The target was an archaeal flavin reductase-like domain-containing protein.

Target sequence: MTDNRKEIGSYEYMEAFMSRAAHVVSMDTNGKINVMALLWKTIGELWMLPVITIAVSPYRYTFKLLTEGVQEFTINIPSSKIADTIDITGSLSGRDIDKFKETGLEIIEGKRTKVPTLKDCILTYECKIVHSCKSGSMASHHLFFGQILTAYASNEIIK

Starting nanobody, numbered sequentially along the chain: QVQLQESGGGLVQAGGSLRLSCAASGSSFSRLSVGWYRQAPGKQRELVAVIGRTFIYYADSVKGRFTISRDNAKNTVYLQMDSLRPEDTAVYYCNAKFPLYDDKEYWGQGTQVTVSS

Predicted starting complex, target first:
């Protein structure tokens, strides 16, 4: 498998990260993966570590995976080629259907995480969950804090 | 918040057609993903079809027979059900959500579809 992604600094493309929807990939303890569209996320430094924080509703299948599954997630910002897959992974539930079958999304094995990354993304982050908490009164979502272990960019975002 | 109202159910003979409607209120309709689930007596609720902003999904059991469409001017989603079979008998529920922002799902009250032999 040809990997045309270039390793980048954690904060190098912060504006593109913050302004775009992402595919979050998670994994259960049996190695079964799920993908979910997500917009609510932050990136910055906490605990002397580069951290991505994602907000995930307790009603989503992903919440179960992040809570009970492999304590990692990957963040995958789609390229223009697969941009429409965000609508699909945000609209359908992994409880009902196999989202990878419906979208044709392809995985690439993680370099630092057991949870895989996605092919055809402009930005990709491999993260280890180091903390989680509730959003308080602002939303029902839980916050998951992922230390960025490695990050990649493709040529599409560089131009 | 989003409120959903189904209509168009009824009794029909096998091979016939029905058109279900789901009217949405109280939101930015064009940003919703809207779908239909159905639940037959004694069975679990199952996904039938979904129309998003950029895609349409059909369950294998209804492909080629059912057509989902939306009219953003009327804030309404339609399910055209053709070539109906007795096994399509169920309560049909409209379901909606915002794919990116609000993970809460909204449900209608349901409309009965009965297909006789």
């Amino acid at each position: 498998m040809t990997d045309n992604r270039k390793e980048i600094g954690s904060y190098e493309y912060m504006e593109a990260f913050m302004s775009r929807a992402a595919h979050v990939v998670s994994m259960d303890t049996n190695g079964k993966i799920n993908v979910m569209a997500l917009l609510w996320k932050t990136i910055g430094e906490l605990w002397m570590l580069p951290v991505i924080t994602i907000a995930v509703s307790p009603y989503r299948y992903t919440f179960k995976l992040l809570t009970e599954g492999v304590q990692e997630f990957t963040i995958n910002i789609p390229s223009s080629k697969i941009a429409d897959t965000i609508d699909i992974t945000g609209s359908l539930s992994g409880r009902d259907i196999d989202k990878f079958k419906e979208t044709g999304l392809e995985i690439i094995e993680g370099k630092r995480t057991k949870v895989p990354t996605l092919k055809d993304c402009i930005l990709t982050y491999e993260c280890k969950i180091v903390h989680s908490c509730k959003s308080g009164s602002m939303a029902s979502h839980h916050l998951f804090f992922g230390q960025i272990l490695t990050a990649y960019a493709s040529n599409e975002i560089i131009k | 918040q989003v409120q959903l109202q189904e209509s168009g159910g009824g009794l029909v003979q096998a091979g016939g057609s029905l058109r279900l409607s789901c009217a949405a209120s109280g939101s930015s309709f064009s940003r919703l993903s809207v779908g239909w689930y159905r639940q037959a007596p004694g069975k679990q609720r199952e996904l039938v079809a979904v129309i998003g902003r950029t895609f349409i999904y059909y369950a294998d059991s209804v492909k080629g027979r059912f057509t989902i469409s939306r009219d953003n001017a009327k804030n309404t989603v339609y399910l055209q059900m053709d070539s109906l079979r007795p096994e399509d008998t169920a309560v049909y529920y409209c379901n909606a959500k915002f794919p990116l922002y609000d993970d809460k799902e909204y449900w209608g009250q349901g409309t009965q579809v009965t297909v006789s032999s």

All structures were computed rather than measured, so every effect on binding is a prediction.

## Variant 1: Y57H + K97N + P99L

In the starting binder, Tyr57 of CDR2 packed against the target's Leu92, Ile97 and Glu102. In CDR3, Lys97 lay against target Ser91 and hydrogen-bonded to its backbone, near the like-charged Arg60, while Pro99 rested on target Gly90. Y57H + K97N + P99L greatly reduced predicted binding, and the starting design remained the running best.

His57 kept the packing and added a hydrogen bond to Glu102, and Leu99 reached Arg60, Gly90 and Ser91. However, Asn97 only grazed Ser91, and binder Ser33 stopped packing on it. A disturbed fit around Ser91 may have been responsible, though no single mutation could be blamed.

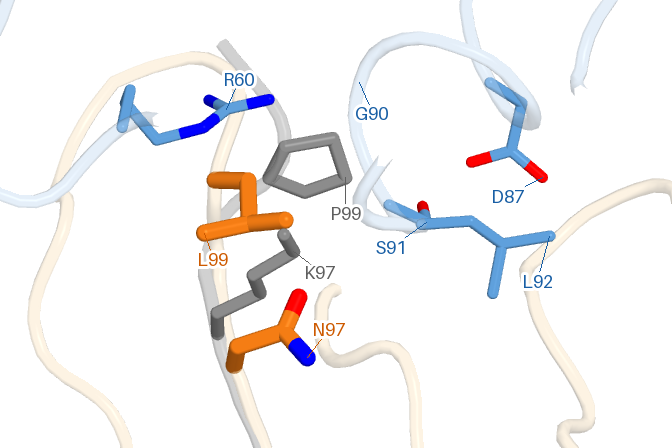
P99L and K97N near target Arg60, Gly90 and Ser91, with old side chains in gray, new ones in orange and target residues in blue. Each close-up shows one of several predicted models, with close polar atoms joined by dashes; the description keeps to bonds found in a majority of the models.

## Variant 2: S33I + P99A + Y101L

Ser33 of CDR1 packed on and hydrogen-bonded to target Ser91, while Pro99 and Tyr101 touched target Gly90 and Leu39, respectively. The binder was altered by S33I + P99A + Y101L. Its modeled grip loosened greatly, and the mutations were dropped.

Ile33 still touched Ser91 but had no hydroxyl for the hydrogen bond. Ala99 left Gly90 and only brushed Asp87, and Leu101 shifted to Trp40. Any of these losses could have contributed, and new packing between binder Asp103 and target His141 did not compensate.

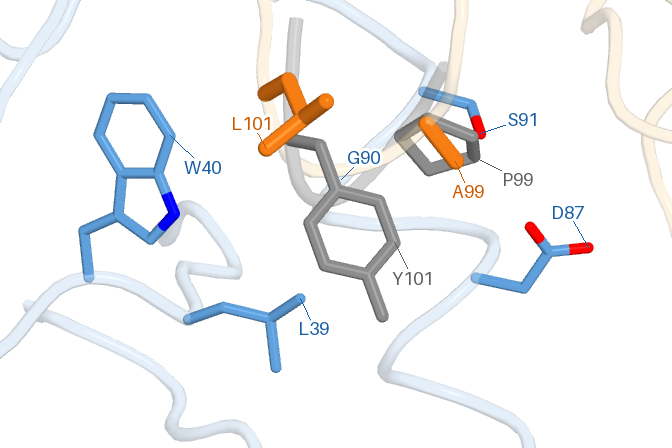
Y101L and P99A with target Leu39, Trp40, Asp87, Gly90 and Ser91.

## Variant 3: Y57W

Binder Tyr57 lay across the target's Leu92, Ile97 and Glu102. Following Y57W, the target was predicted to be bound about as well as by the running best, which was retained.

Trp57 kept contact with Ile97 and Glu102 and hydrogen-bonded to the latter, but lost Leu92. Binder Leu100 also left target Ala37. The added polar contact probably just offset the lost packing.

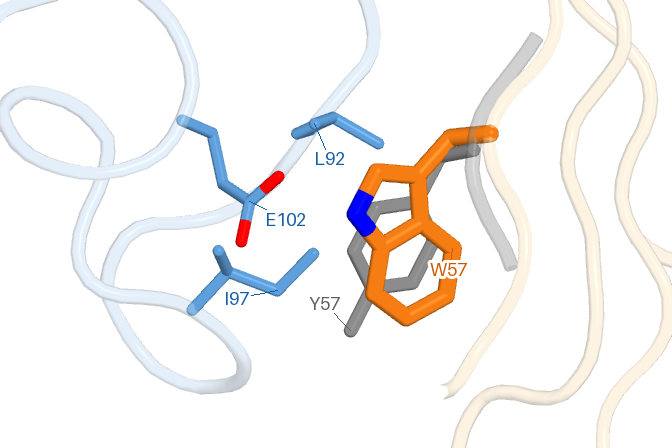
Y57W with target Leu92, Ile97 and Glu102.

## Variant 4: G52V

Gly52 of CDR2 made only glancing contact with target Asp87. With G52V, predicted binding weakened, so glycine stayed.

Val52 packed on Asp87, and binder Arg53 gained a salt bridge to it. Yet the backbones of binder Arg53 and Thr54 lost their hydrogen bonds to Asp87, and Ser33 no longer packed on target Ser91. Having no side chain, glycine probably let the loop approach closely enough for its backbone to hold the carboxylate.

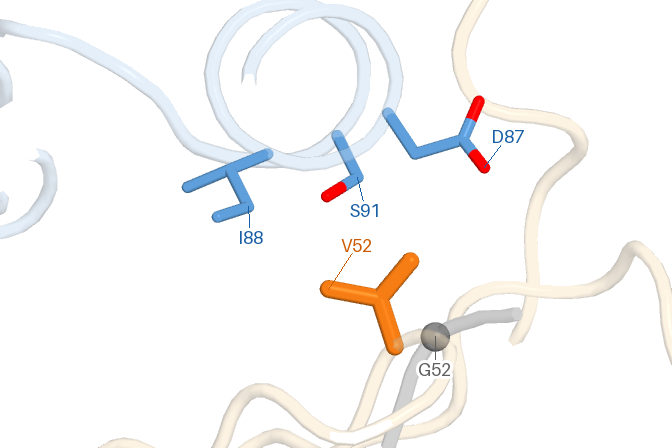
G52V with target Asp87, Ile88 and Ser91.

## Variant 5: P99L

Binder Pro99 sat on Gly90, in a target helix. With P99L included, the binder was predicted to underperform the running best, and proline was kept.

Leu99 touched Asp87 and Ser91 instead of Gly90. A compact ring probably suited the shallow surface over a glycine and may also have stiffened CDR3. This fitted variants 1 and 2, both of which had removed the proline.

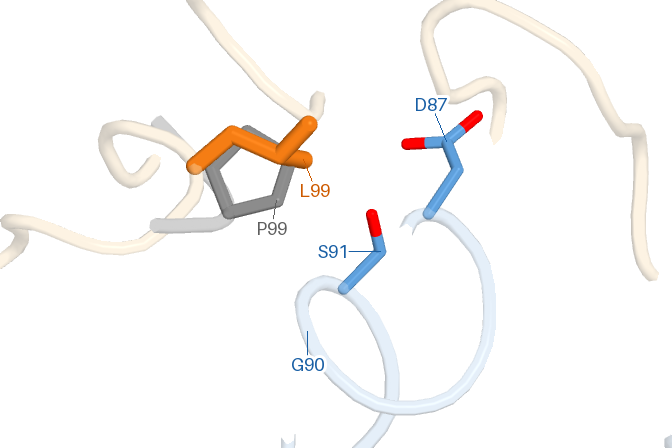
P99L with target Asp87, Gly90 and Ser91.

## Variant 6: D102N

Asp102 of the binder's CDR3 had no persistent contact with the target. When D102N was assessed, the variant was predicted to bind more strongly and became the running best.

Asn102 packed on target Met36 and Arg60 and hydrogen-bonded to the backbone of Ala55 and Ser57. Binder Leu100 gave up target Ala37 but formed a backbone-to-backbone hydrogen bond with Leu39. Asparagine can donate hydrogen bonds to backbone carbonyls and is easier to bury than charged aspartate, which probably allowed the loop to settle against the target.

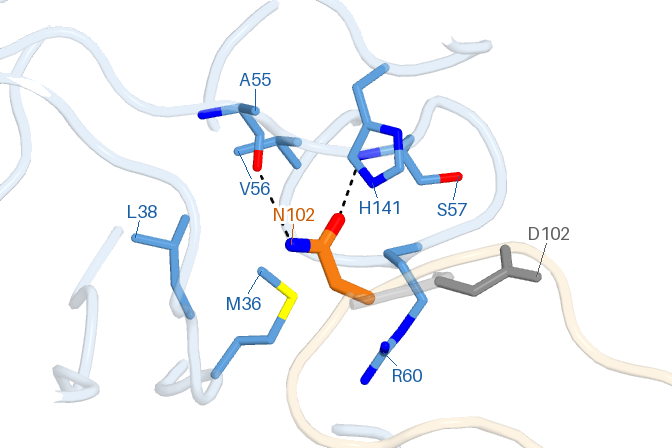
D102N with target Met36, Ala55, Ser57 and Arg60, the old binder laid onto the new pose.

## Variant 7: F98N

Phe98 of CDR3 likewise made no lasting target contact. Relative to the running best, F98N improved predicted binding, and it was carried forward with D102N.

Asn98 did not engage the target either. Elsewhere, binder Tyr101 gained packing on target Leu39, and Glu105 replaced Lys104 against target Tyr59, while Asn102 lost Met36 and its bond to Ala55. These mixed changes did not clearly explain the gain, which may have arisen indirectly through the shape of the loop.

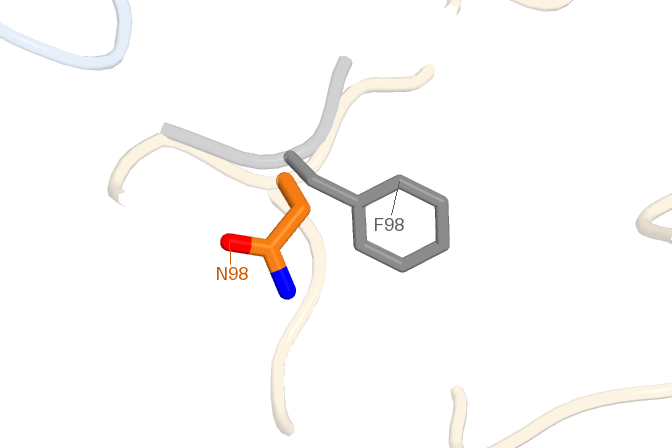
F98N, with no target residue close enough to be drawn.

## Variant 8: F55E + Y101M + E105Q

Phe55 of CDR2 covered target Asp87, Ile88, Ser91 and Leu92. Binder Tyr101 packed on target Leu39 and Trp40, its backbone hydrogen-bonded to His141, and Glu105 touched target Tyr59. The combination F55E + Y101M + E105Q greatly loosened the binder's predicted hold and was discarded.

Glu55 made a backbone hydrogen bond to Asp87, but lost Ser91 and Leu92 and brought a negative charge near target Asp84. Met101 lost Leu39, and Gln105 left Tyr59. Charge repulsion and lost aromatic packing were plausible causes, although their shares could not be separated.

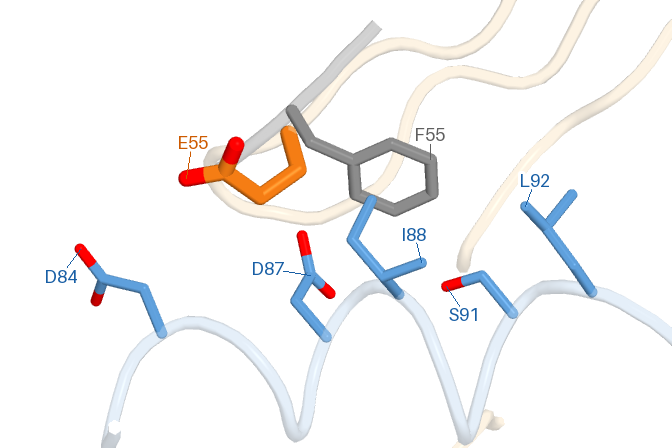
F55E with target Asp84, Asp87, Ile88, Ser91 and Leu92.

## Variant 9: L100N

Leu100 of CDR3 held target Leu39 through a hydrogen bond between their backbones. After L100N, the target was expected to be bound far worse than by the running best, so leucine stayed.

Asn100 preserved that bond, while binder Thr54 gained packing on target Asp84 and Glu105 lost Tyr59. These shifts scarcely accounted for so large a drop. A polar amide may have been poorly suited to the nonpolar surroundings of target Ala21 and Leu39.

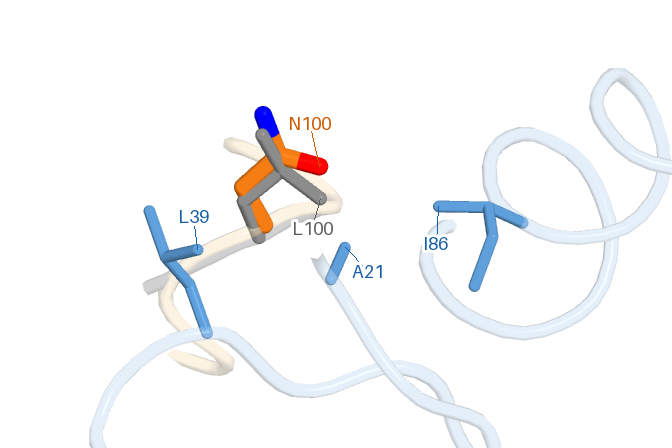
L100N with target Ala21, Leu39 and Ile86.

## Variant 10: F55L

The ring of binder Phe55 spanned target Asp87, Ile88, Ser91 and Leu92. With F55L, modeled binding weakened sharply, and the running best was unchanged.

Leu55 kept Ile88 and Leu92 and made a backbone hydrogen bond to Asp87, but no longer packed on Asp87 or Ser91. Binder Asn102 regained target Met36, while Glu105 lost Tyr59. Hydrophobicity alone appeared insufficient: this patch seemed to need a broad, flat ring, consistent with variant 8.

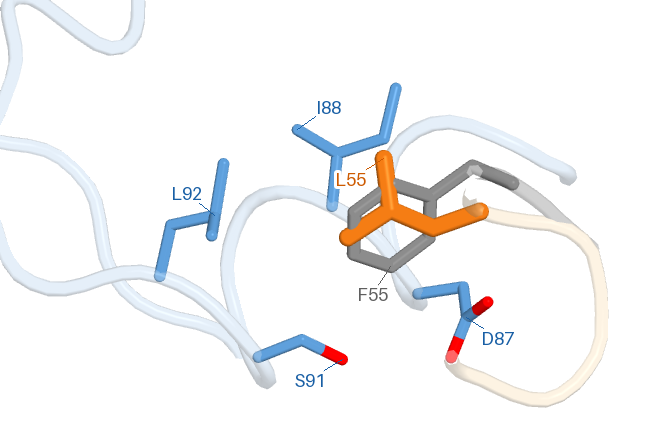
F55L with target Asp87, Ile88, Ser91 and Leu92.

## Variant 11: K97I

Binder Lys97 packed on target Ser91 and hydrogen-bonded to its backbone. Carrying K97I, the binder tracked the running best closely in predicted binding, and the mutation was not adopted.

Ile97 retained the packing without the hydrogen bond. That bond was apparently dispensable, perhaps because removing a positive charge near target Arg60 made up for it.

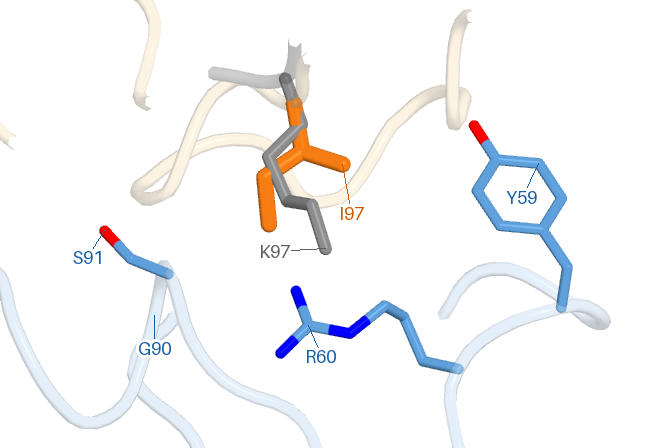
K97I with target Tyr59, Arg60, Gly90 and Ser91.

## Variant 12: S28G + R53H + K97I

Ser28 of CDR1 had no stable target contact, Arg53 of CDR2 hydrogen-bonded through its backbone to target Asp87, and Lys97 engaged target Ser91 as before. The S28G + R53H + K97I variant was predicted to bind more strongly than the running best and replaced it, with all three mutations carried forward.

Gly28 remained out of contact, His53 kept the backbone bond, and Ile97 now packed on target Tyr59 as well as Ser91. The added packing may have helped. Since K97I alone had been neutral, however, the gain probably involved one or both of the other mutations.

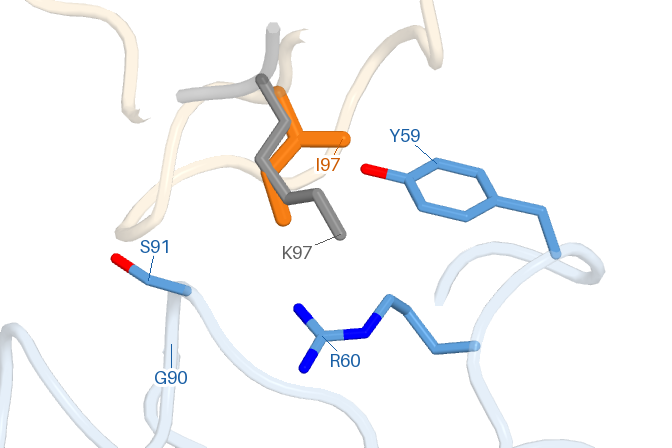
K97I with target Tyr59, Arg60, Gly90 and Ser91.

## Variant 13: E105Q

Glu105 of CDR3 lay against target Tyr59. E105Q did essentially nothing to predicted binding, and glutamate was retained.

Gln105 packed on the same ring, suggesting that the contact depended more on shape than on charge. This also made E105Q a less likely cause of the drop in variant 8.

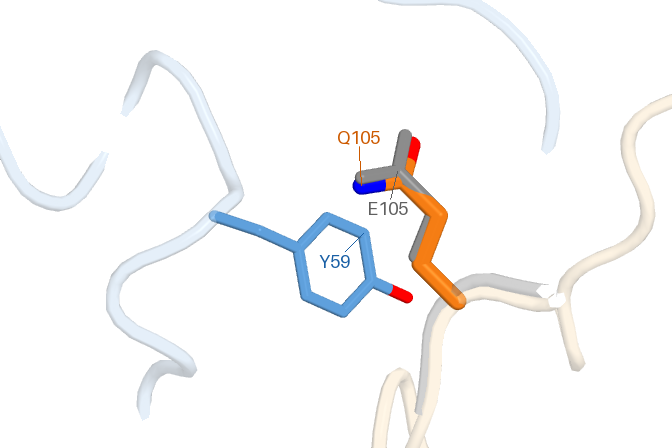
E105Q with target Tyr59.

## Variant 14: F55I + I97P + D103P

Binder Phe55 covered target Asp87, Ile88, Ser91 and Leu92, and binder Ile97 touched target Tyr59 and Ser91. Asp103 of CDR3 only skimmed target Ser57, Tyr59, Ser140 and His141. Once F55I + I97P + D103P was introduced, the computed grip was far looser, and the variant was rejected.

The complex could not be modeled reliably, so no new contacts could be assigned. Losing the ring at position 55 had been costly before, and the added prolines may have distorted CDR3.

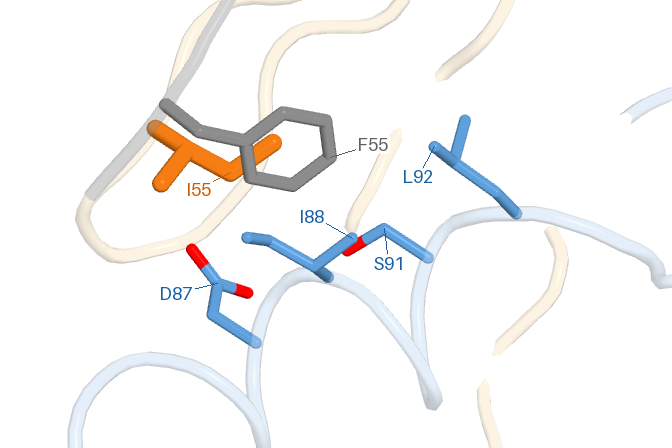
F55I with target Asp87, Ile88, Ser91 and Leu92.

## Variant 15: L100W

Binder Leu100 still shared its backbone hydrogen bond with target Leu39. Following L100W, the target was predicted to be bound far worse, and the running best stood.

Trp100 packed on target Ala21 and Leu39 but lost the backbone bond. Binder Asn102 gained Met36 while losing hydrogen bonds to Tyr59 and Arg60, and His53 took over from Thr54 in packing on target Asp87. The bulky indole probably displaced the loop. Together with L100N, this suggested a site suited to a medium-sized nonpolar residue.

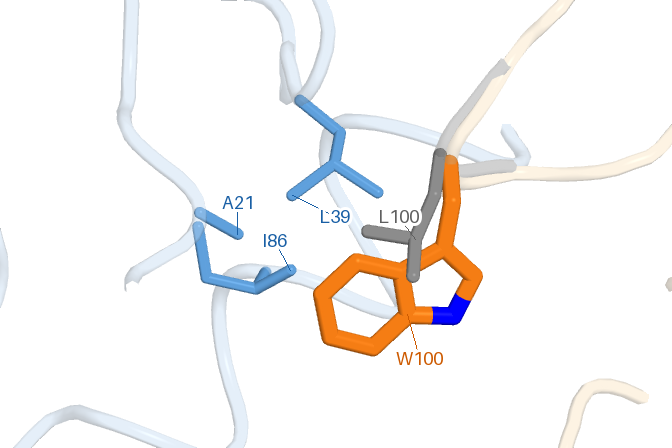
L100W with target Ala21, Leu39 and Ile86.

## What the predictions favored

The best design was variant 12, carrying S28G + R53H + K97I + F98N + D102N. It had a confidently modeled interface and was predicted to bind far better than the starting nanobody.

Final sequence: QVQLQESGGGLVQAGGSLRLSCAASGSGFSRLSVGWYRQAPGKQRELVAVIGHTFIYYADSVKGRFTISRDNAKNTVYLQMDSLRPEDTAVYYCNAINPLYNDKEYWGQGTQVTVSS

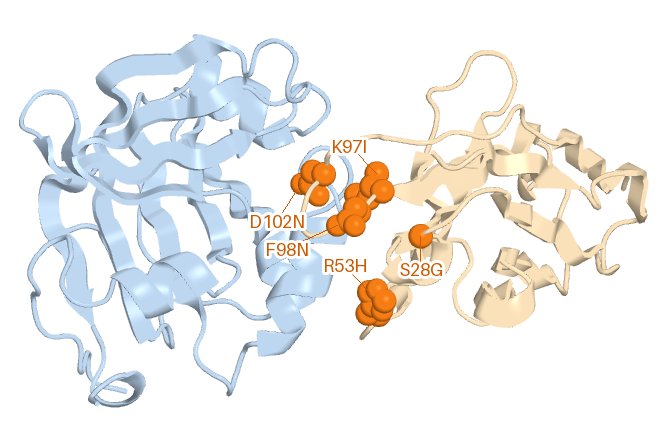
The final complex, with the target in pale blue, the binder in pale orange and side chains that differ from the start as orange spheres.

Along the target's surface from Asp87 to Leu92, the predictions favored an aromatic Phe55, a compact Pro99 over Gly90, and Gly52, which appeared to let the binder's backbone at positions 53 and 54 bond to Asp87. Binder Ser33 hydrogen-bonded to Ser91, and framework Tyr37 to target Asp96, though neither was tested alone. Binder position 57 accepted either tyrosine or tryptophan.

In the rest of CDR3, the models favored a medium-sized hydrophobic Leu100 beside target Leu39 and a neutral, hydrogen-bonding Asn102 near target Ser57, Tyr59 and Arg60. Asparagine was preferred to phenylalanine at the noncontacting position 98. Tyr101 covered target Leu39 and Trp40, but was only ever replaced alongside other mutations. Position 97 tolerated lysine or isoleucine, and position 105 glutamate or glutamine.

The predictions argued against bulk at binder position 52, losing the ring at 55, replacing Pro99, and placing a polar or oversized residue at 100. New side-chain contacts did not make up for the loss of backbone hydrogen bonds to target Asp87 or Leu39.